The target was the ribonuclease VapC from Opitutae, a member of a family known as the toxins of bacterial toxin-antitoxin systems. The site was a largely helical surface, with hydrophobic side chains bordered by charged ones and by short loops.

Target sequence: MKYLLDTHAAVWALEESPHLSPRVRDLILDRSPADFVIADVTILEVACLIRSSRLPRKEDPVARLEKLCALFLPVRITTQIAWRAASLDWAHRDPADRLICATALEHDLILVTRARKITEWGAVPVFIVFYVKKFSLCFASH

Starting nanobody sequence: QVQLVESGGGLVQAEGSLRLSCLVSGDIPVFLLMGWYRQAPGKQREFVARILFASYTRYADSVRGRFTISKDNSKKTLYLQMGSLQPEDTAVYYCRLDTRGSYWGQGTQVTVSS

On the target, the helices presented Leu14, Ile28, Leu29, Pro33, Ala70 and Leu71 alongside Arg25, Asp26, Asp30 and Lys67, while a loop supplied Glu16, Ser17 and Leu20. The starting binder met this surface mainly through CDR2. Numbering is sequential along each chain, with no antibody scheme, and every substitution is in the binder. Nothing here was measured: all structures and outcomes were computed.

The first trial combined p.Phe53Ile and p.Tyr56Phe in CDR2 with p.Arg100Lys in CDR3, and the variant was expected to be a stronger binder than the start. Phe53 had rested on the target's Ala13, Glu16 and Leu20, whereas Ile53 lay against Leu14 and Glu16, with a backbone hydrogen bond to the latter. Position 56 gave up its hydrogen bond to the target's Arg25, but its ring now also covered Glu16, Ser17 and Leu20. Its backbone bonded to Glu16, as did the binder's Ser55. Lys100 made no lasting contact, where arginine had touched the target's Leu73. Closer seating of CDR2 on the target loop probably outweighed the losses, although no substitution was isolated. This variant became the current lead.

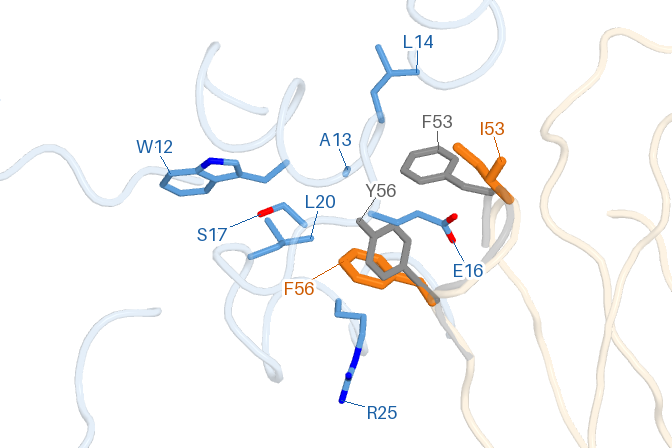
p.Tyr56Phe and p.Phe53Ile near the target's Leu14, Glu16 and Arg25, with the old binder laid onto the new pose, old side chains gray, new ones orange and target residues blue. These views use one predicted model apiece and draw its polar contacts as dashes; some don't hold up in repeat predictions, and the text doesn't count them.

Trial 2 made p.Phe56Tyr and, in CDR3, p.Thr99Asn, and came out ahead in the prediction. Tyr56 kept the phenylalanine's contacts, extended them to the target's Leu29, and added hydrogen bonds to the backbone of Trp12 and Ser17. A hydroxyl lets an otherwise hydrophobic ring satisfy main-chain polar groups, and that was the likelier source of the gain, since position 99 only grazed the target's Pro33 either way. Elsewhere, the binder's Phe31 settled on Ala70 and Leu71, and its Leu52 on Ile28. Both substitutions were carried into the current lead.

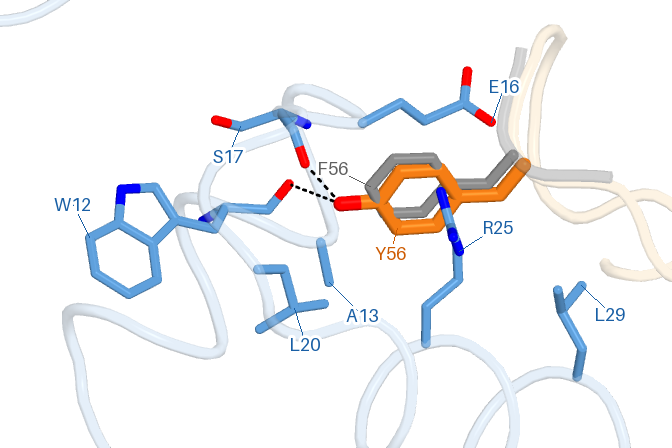
p.Phe56Tyr among the target's Trp12, Glu16, Ser17, Leu20 and Arg25.

With p.Ile53Gln, p.Tyr56Gln and p.Asp98Phe, trial 3 was expected to be a much weaker binder, and the current lead stayed. No reliable binding mode emerged, so only the old contacts could inform the explanation. Ile53 had bridged the target's Leu14, Lys67 and Leu71, and flexible, polar glutamine was probably a poor replacement for either it or the Tyr56 ring. CDR3's Asp98 had also touched the target's Pro33.

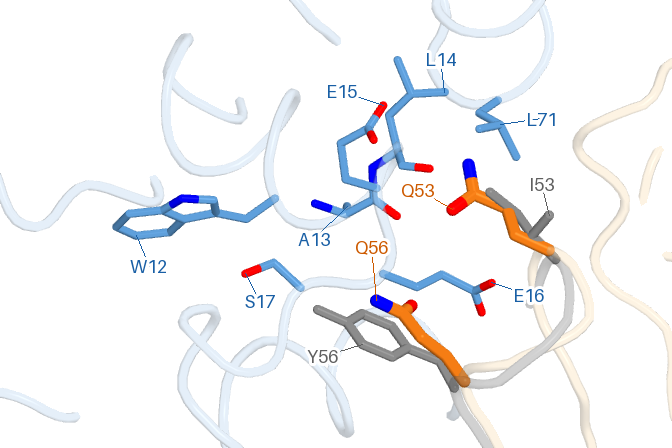
p.Tyr56Gln and p.Ile53Gln laid onto the earlier design's pose, near the target's Trp12, Leu14, Glu16 and Leu71.

Trial 4 paired p.Leu32Ala in CDR1 with p.Arg50Lys in CDR2 and was predicted to destabilize the complex severely, leaving its geometry uncertain. Arg50 had donated a hydrogen bond to the backbone of the target's Leu29, which lysine, equally charged but shorter, may not have reproduced. Leu32 had only brushed the target's Ala70, though it might have supported its own loop.

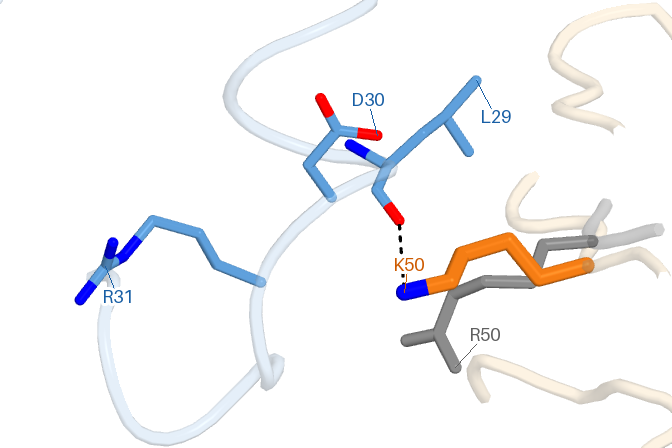
p.Arg50Lys beside the target's Leu29, Asp30 and Arg31.

In trial 5, p.Phe31Tyr and p.Leu33Phe in CDR1, together with p.Ile51Leu in CDR2, came out behind in the prediction. Phe31 had lain across the target's Lys67, Ala70 and Leu71, but Tyr31 held no stable contact. Phe33 reached beyond the target's Pro33 to Ile28 and Leu71, while position 51 stayed marginal. Meanwhile the binder's Leu52, Ile53 and Tyr56 lost contact with Ile28, Lys67 and Leu29, respectively. Added bulk in CDR1 may have unsettled CDR2, and the variant was dropped.

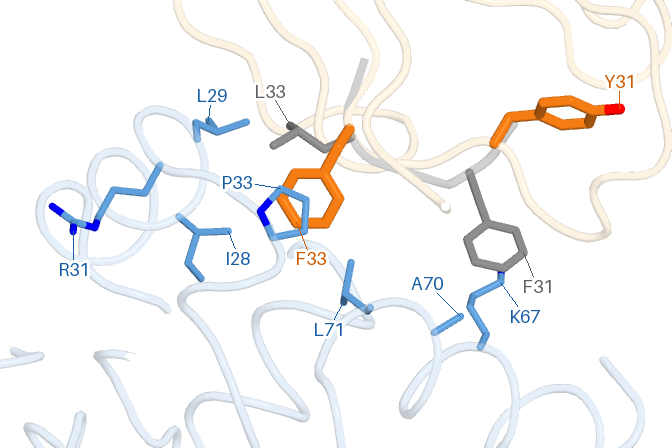
p.Leu33Phe and p.Phe31Tyr near the target's Ile28, Pro33, Lys67, Ala70 and Leu71.

Trial 6 brought p.Leu33His, p.Arg50Gly and p.Tyr56Lys, and fell far behind the current lead in the prediction, with no dependable placement on the target. Glycine had no side chain to bond to the target's Leu29, histidine put a polar ring where leucine had met Pro33, and lysine brought positive charge near Arg25. Any of these could have contributed.

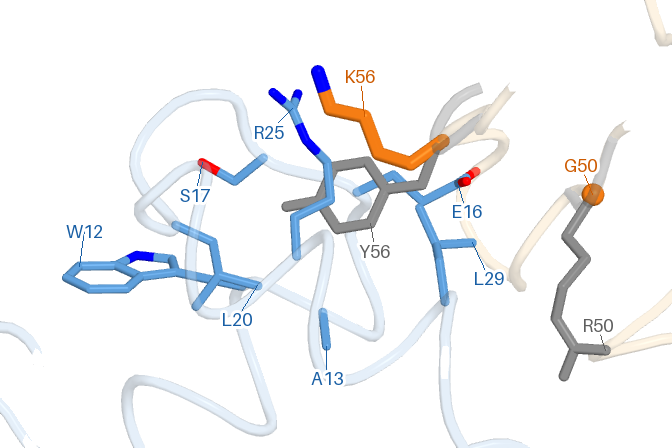
p.Tyr56Lys and p.Arg50Gly laid onto the earlier design's pose, near the target's Glu16, Arg25 and Leu29.

The CDR2 substitutions p.Leu52Trp, p.Tyr56Leu and p.Thr57Phe, in trial 7, gave what was expected to be a weaker binder. Leu52 had touched only the target's Ile28, while Trp52 also reached Glu16, Leu71 and Phe72 and bonded to the backbone of Ala13. Phe57 gained a main-chain hydrogen bond to the target's Arg25. Leu56, however, retained only Glu16 of the tyrosine's partners, and the binder's Ile53 lost its backbone bond to that residue. The new contacts apparently did not make up for these losses, so none of the substitutions was kept.

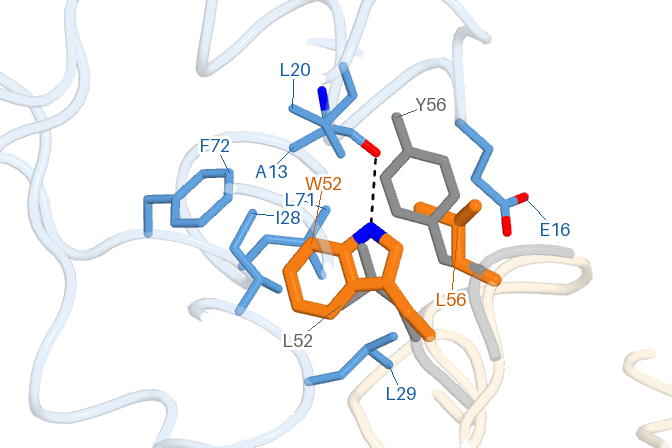
p.Tyr56Leu and p.Leu52Trp with the target's Ala13, Glu16, Ile28, Leu71 and Phe72.

For trial 8, p.Tyr56Met and p.Thr57Ile were predicted to destabilize the complex greatly, and the binder found no well-defined position. Thr57 had scarcely met the target's Leu29, so suspicion fell mainly on position 56. Methionine is hydrophobic but has neither the flat face nor the hydroxyl that had engaged the target loop.

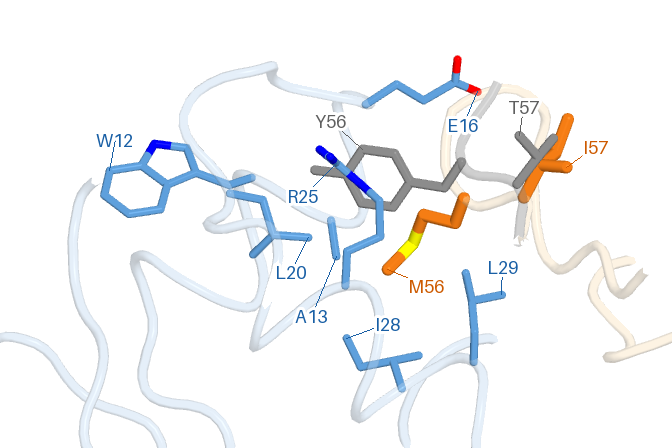
p.Tyr56Met and p.Thr57Ile near the target's Trp12, Leu20, Arg25 and Leu29.

Trial 9 carried p.Arg50Tyr, p.Ile53Val and p.Thr57Asn. A far weaker binder was expected, and its orientation was unresolved. Valine, a carbon short of isoleucine, may have failed to span the target's Leu14 and Leu71, but the simultaneous removal of the arginine that bonded to Leu29 prevented any firm attribution.

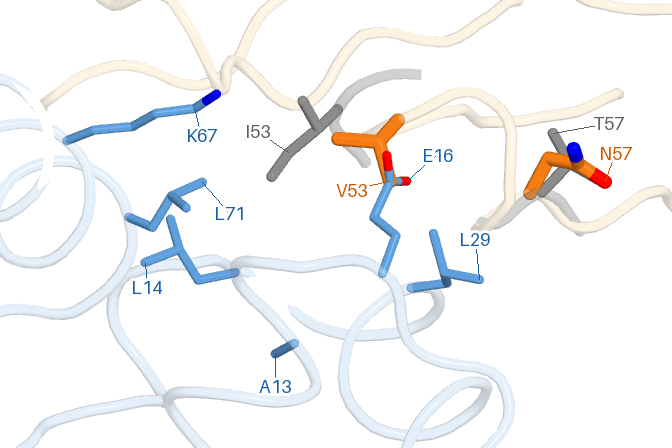
p.Ile53Val and p.Thr57Asn laid onto the earlier design's pose, near the target's Leu14, Leu29 and Leu71.

Together, p.Ser55Arg, p.Tyr56Arg and p.Arg58Val put trial 10 far behind in the prediction, without a credible docked structure. In the current lead, CDR2's Arg58 lay along the target's Leu29 and formed salt bridges with Asp26 and Asp30, which valine could not do. The new arginines sat at the target loop instead, where Glu16 was evidently not enough to make added positive charge pay.

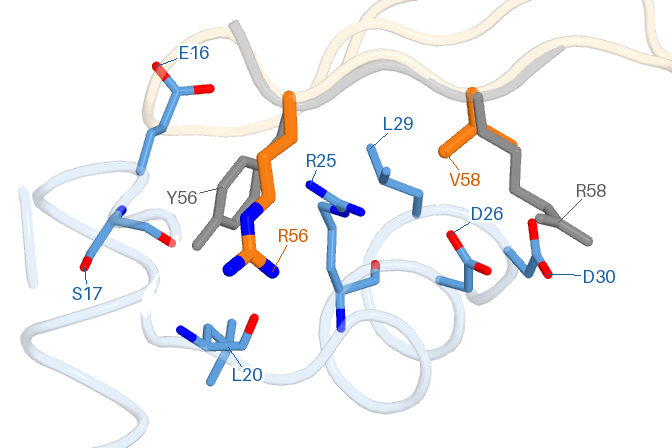
p.Tyr56Arg and p.Arg58Val laid onto the earlier design's pose, near the target's Glu16, Arg25, Asp26 and Asp30.

Trial 11, with p.Ile53Trp and p.Ser55Gly, was expected to bind much more weakly and yielded no trustworthy interface. Tryptophan may have been too bulky for the space isoleucine occupied between the target's Leu14 and Leu71. Ser55 had bonded to the target's Glu16 through its backbone, which glycine could also do, though perhaps at the cost of a looser turn.

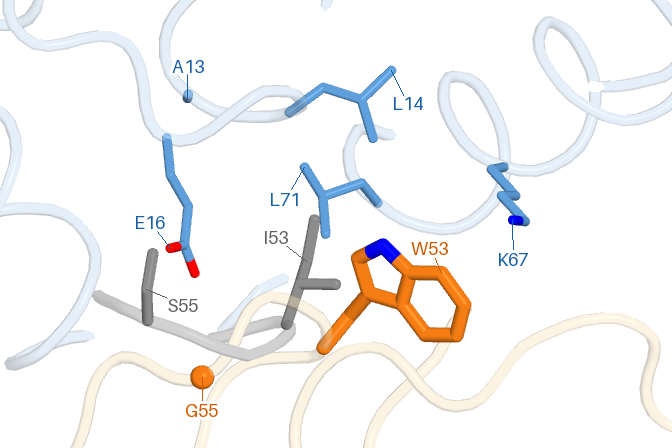
p.Ile53Trp and p.Ser55Gly beside the target's Leu14, Glu16, Lys67 and Leu71.

In trial 12 the substitutions were p.Ile53Asn and p.Arg58Glu, and the predicted destabilization was large. The arrangement of the chains was doubtful, but the old contacts suggested reasons. Asparagine put an amide against the target's leucines, and glutamate turned attraction to Asp26 and Asp30 into likely repulsion.

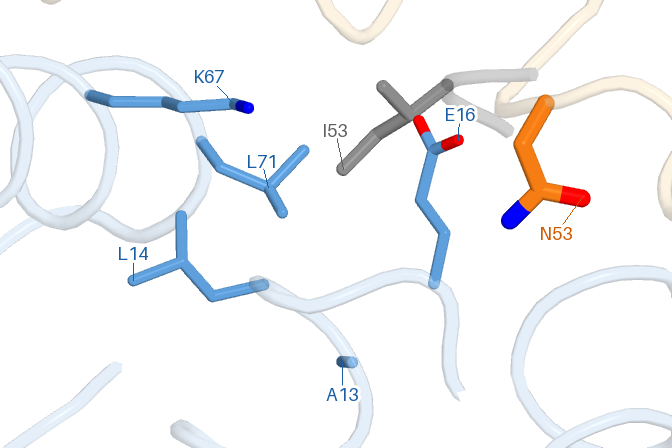
p.Ile53Asn near the target's Leu14, Glu16, Lys67 and Leu71.

Trial 13 joined p.Arg50Tyr to p.Tyr56His and came out a long way behind in the prediction, with no convincing fit. Histidine kept a ring at 56, but a smaller, more polar one that probably could not reach the target's Trp12 backbone. Tyrosine at 50 may also have failed to replace the arginine's bond to the target's Leu29.

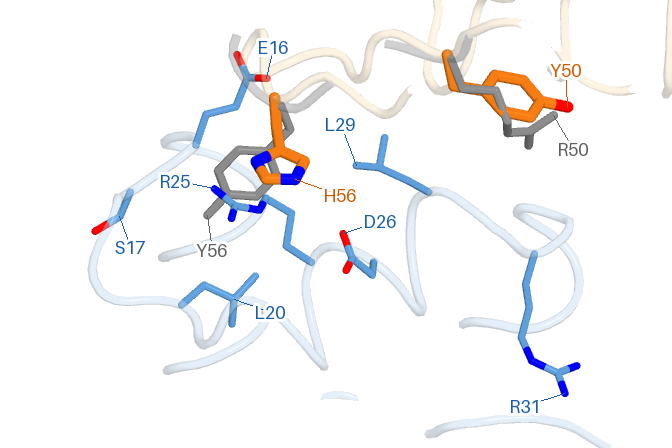
p.Tyr56His and p.Arg50Tyr laid onto the earlier design's pose, near the target's Ser17, Leu20, Arg25 and Leu29.

The pair p.Tyr56Asp and p.Arg58Lys, in trial 14, was predicted to destabilize the complex heavily, and no binding mode could be trusted. Aspartate replaced the ring with a short acid near the target's Glu16 and Leu20. Lysine kept the charge facing Asp26 and Asp30, so it may have been the milder change, but it was not tested alone.

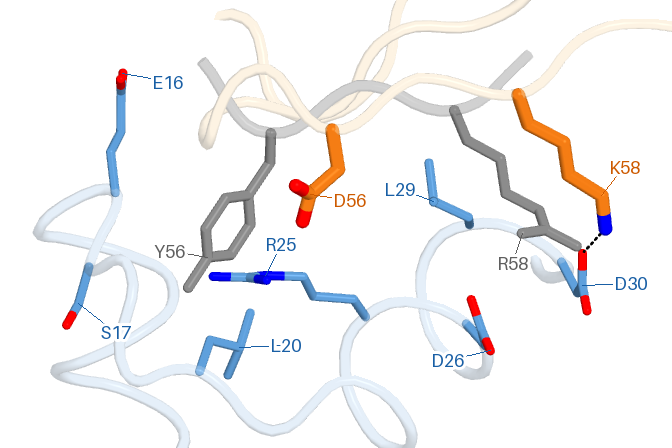
p.Tyr56Asp and p.Arg58Lys with the target's Glu16, Arg25, Asp26 and Asp30.

Trial 15 introduced p.Phe31Val, p.Ile53Arg and p.Tyr56Asp, and was expected to be a much weaker binder, of uncertain placement. Valine shrank the group that had covered the target's Ala70 and Leu71, arginine brought like charge toward Lys67, and aspartate removed the ring from the loop. Much of the hydrophobic contact was presumably lost at once.

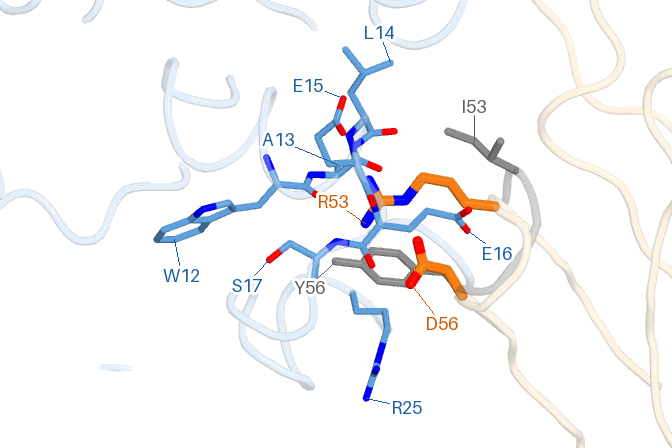
p.Ile53Arg and p.Tyr56Asp laid onto the earlier design's pose, near the target's Trp12, Leu14, Glu16 and Arg25.

With p.Arg58Glu and p.Asp98Glu, trial 16 trailed the current lead by a wide margin in the prediction and did not dock reliably. The change at 98, beside the target's Pro33, merely lengthened an acid. Charge reversal opposite Asp26 and Asp30 was the more plausible cause, consistent with trial 12.

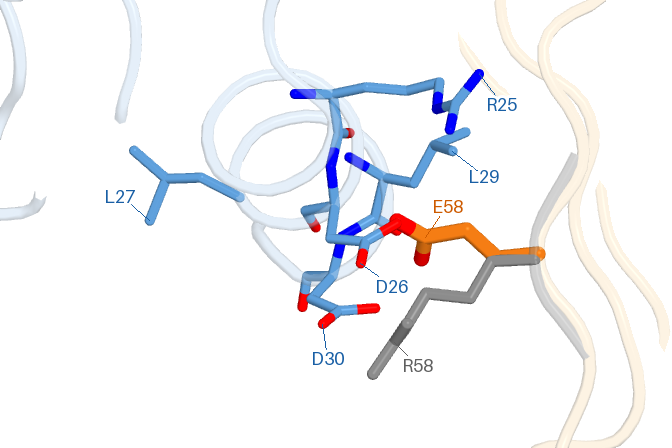
p.Arg58Glu laid onto the earlier design's pose, near the target's Asp26, Leu29 and Asp30.

Trial 17 combined p.Phe31Met, p.Leu52Phe and p.Tyr56Thr, which were predicted to destabilize the complex greatly and left its structure undetermined. Threonine offered a hydroxyl, but probably on too short a side chain to reach the tyrosine's partners. The effects of methionine at the target's Leu71 and phenylalanine at Ile28 could not be separated from that loss.

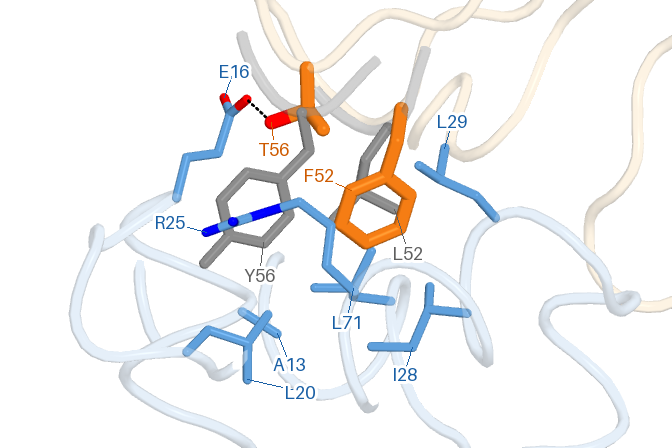
p.Tyr56Thr and p.Leu52Phe near the target's Glu16, Leu20, Arg25 and Ile28.

The best design overall was that of trial 2, which came out far ahead of the start in the prediction and had a confidently modelled interface. With Tyr56 restored, it differed from the start only by p.Phe53Ile, p.Thr99Asn and p.Arg100Lys.

Final sequence: QVQLVESGGGLVQAEGSLRLSCLVSGDIPVFLLMGWYRQAPGKQREFVARILIASYTRYADSVRGRFTISKDNSKKTLYLQMGSLQPEDTAVYYCRLDNKGSYWGQGTQVTVSS

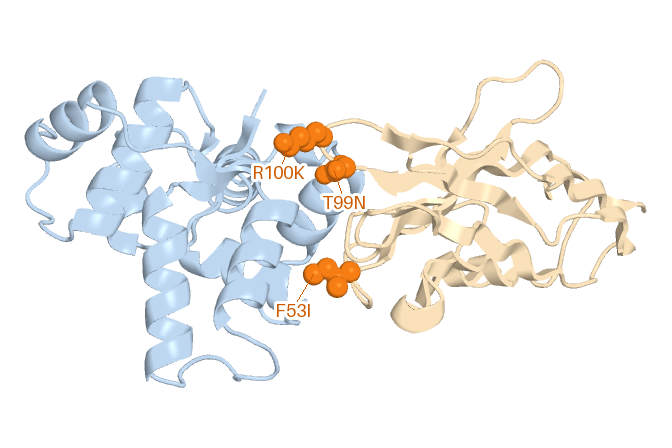
The whole final complex, with the target pale blue, the binder pale orange and side chains that differ from the start as orange spheres.

Although substitutions always came in groups, the predictions favored a clear pattern, carried mostly by CDR2. The binder's backbone from 53 to 56 bonded to the target's Glu16. Position 56 called for a large flat ring, preferably tyrosine, to cover Leu20 and Arg25 and bond to the backbone of Trp12 and Ser17. Position 53 suited a medium, branched hydrophobe, isoleucine, against Leu14 and Leu71. Arginine was favored at 58, opposite Asp26 and Asp30, and at 50, facing the backbone of Leu29. Phe31 on the target's Ala70 and Leu71, Leu52 on Ile28, and Leu33 and Asp98 on Pro33 completed the surface. The predictions argued against an acid at 58, polar or very bulky residues at 53, added bulk in CDR1, and giving up the Tyr56 ring to gain contacts elsewhere.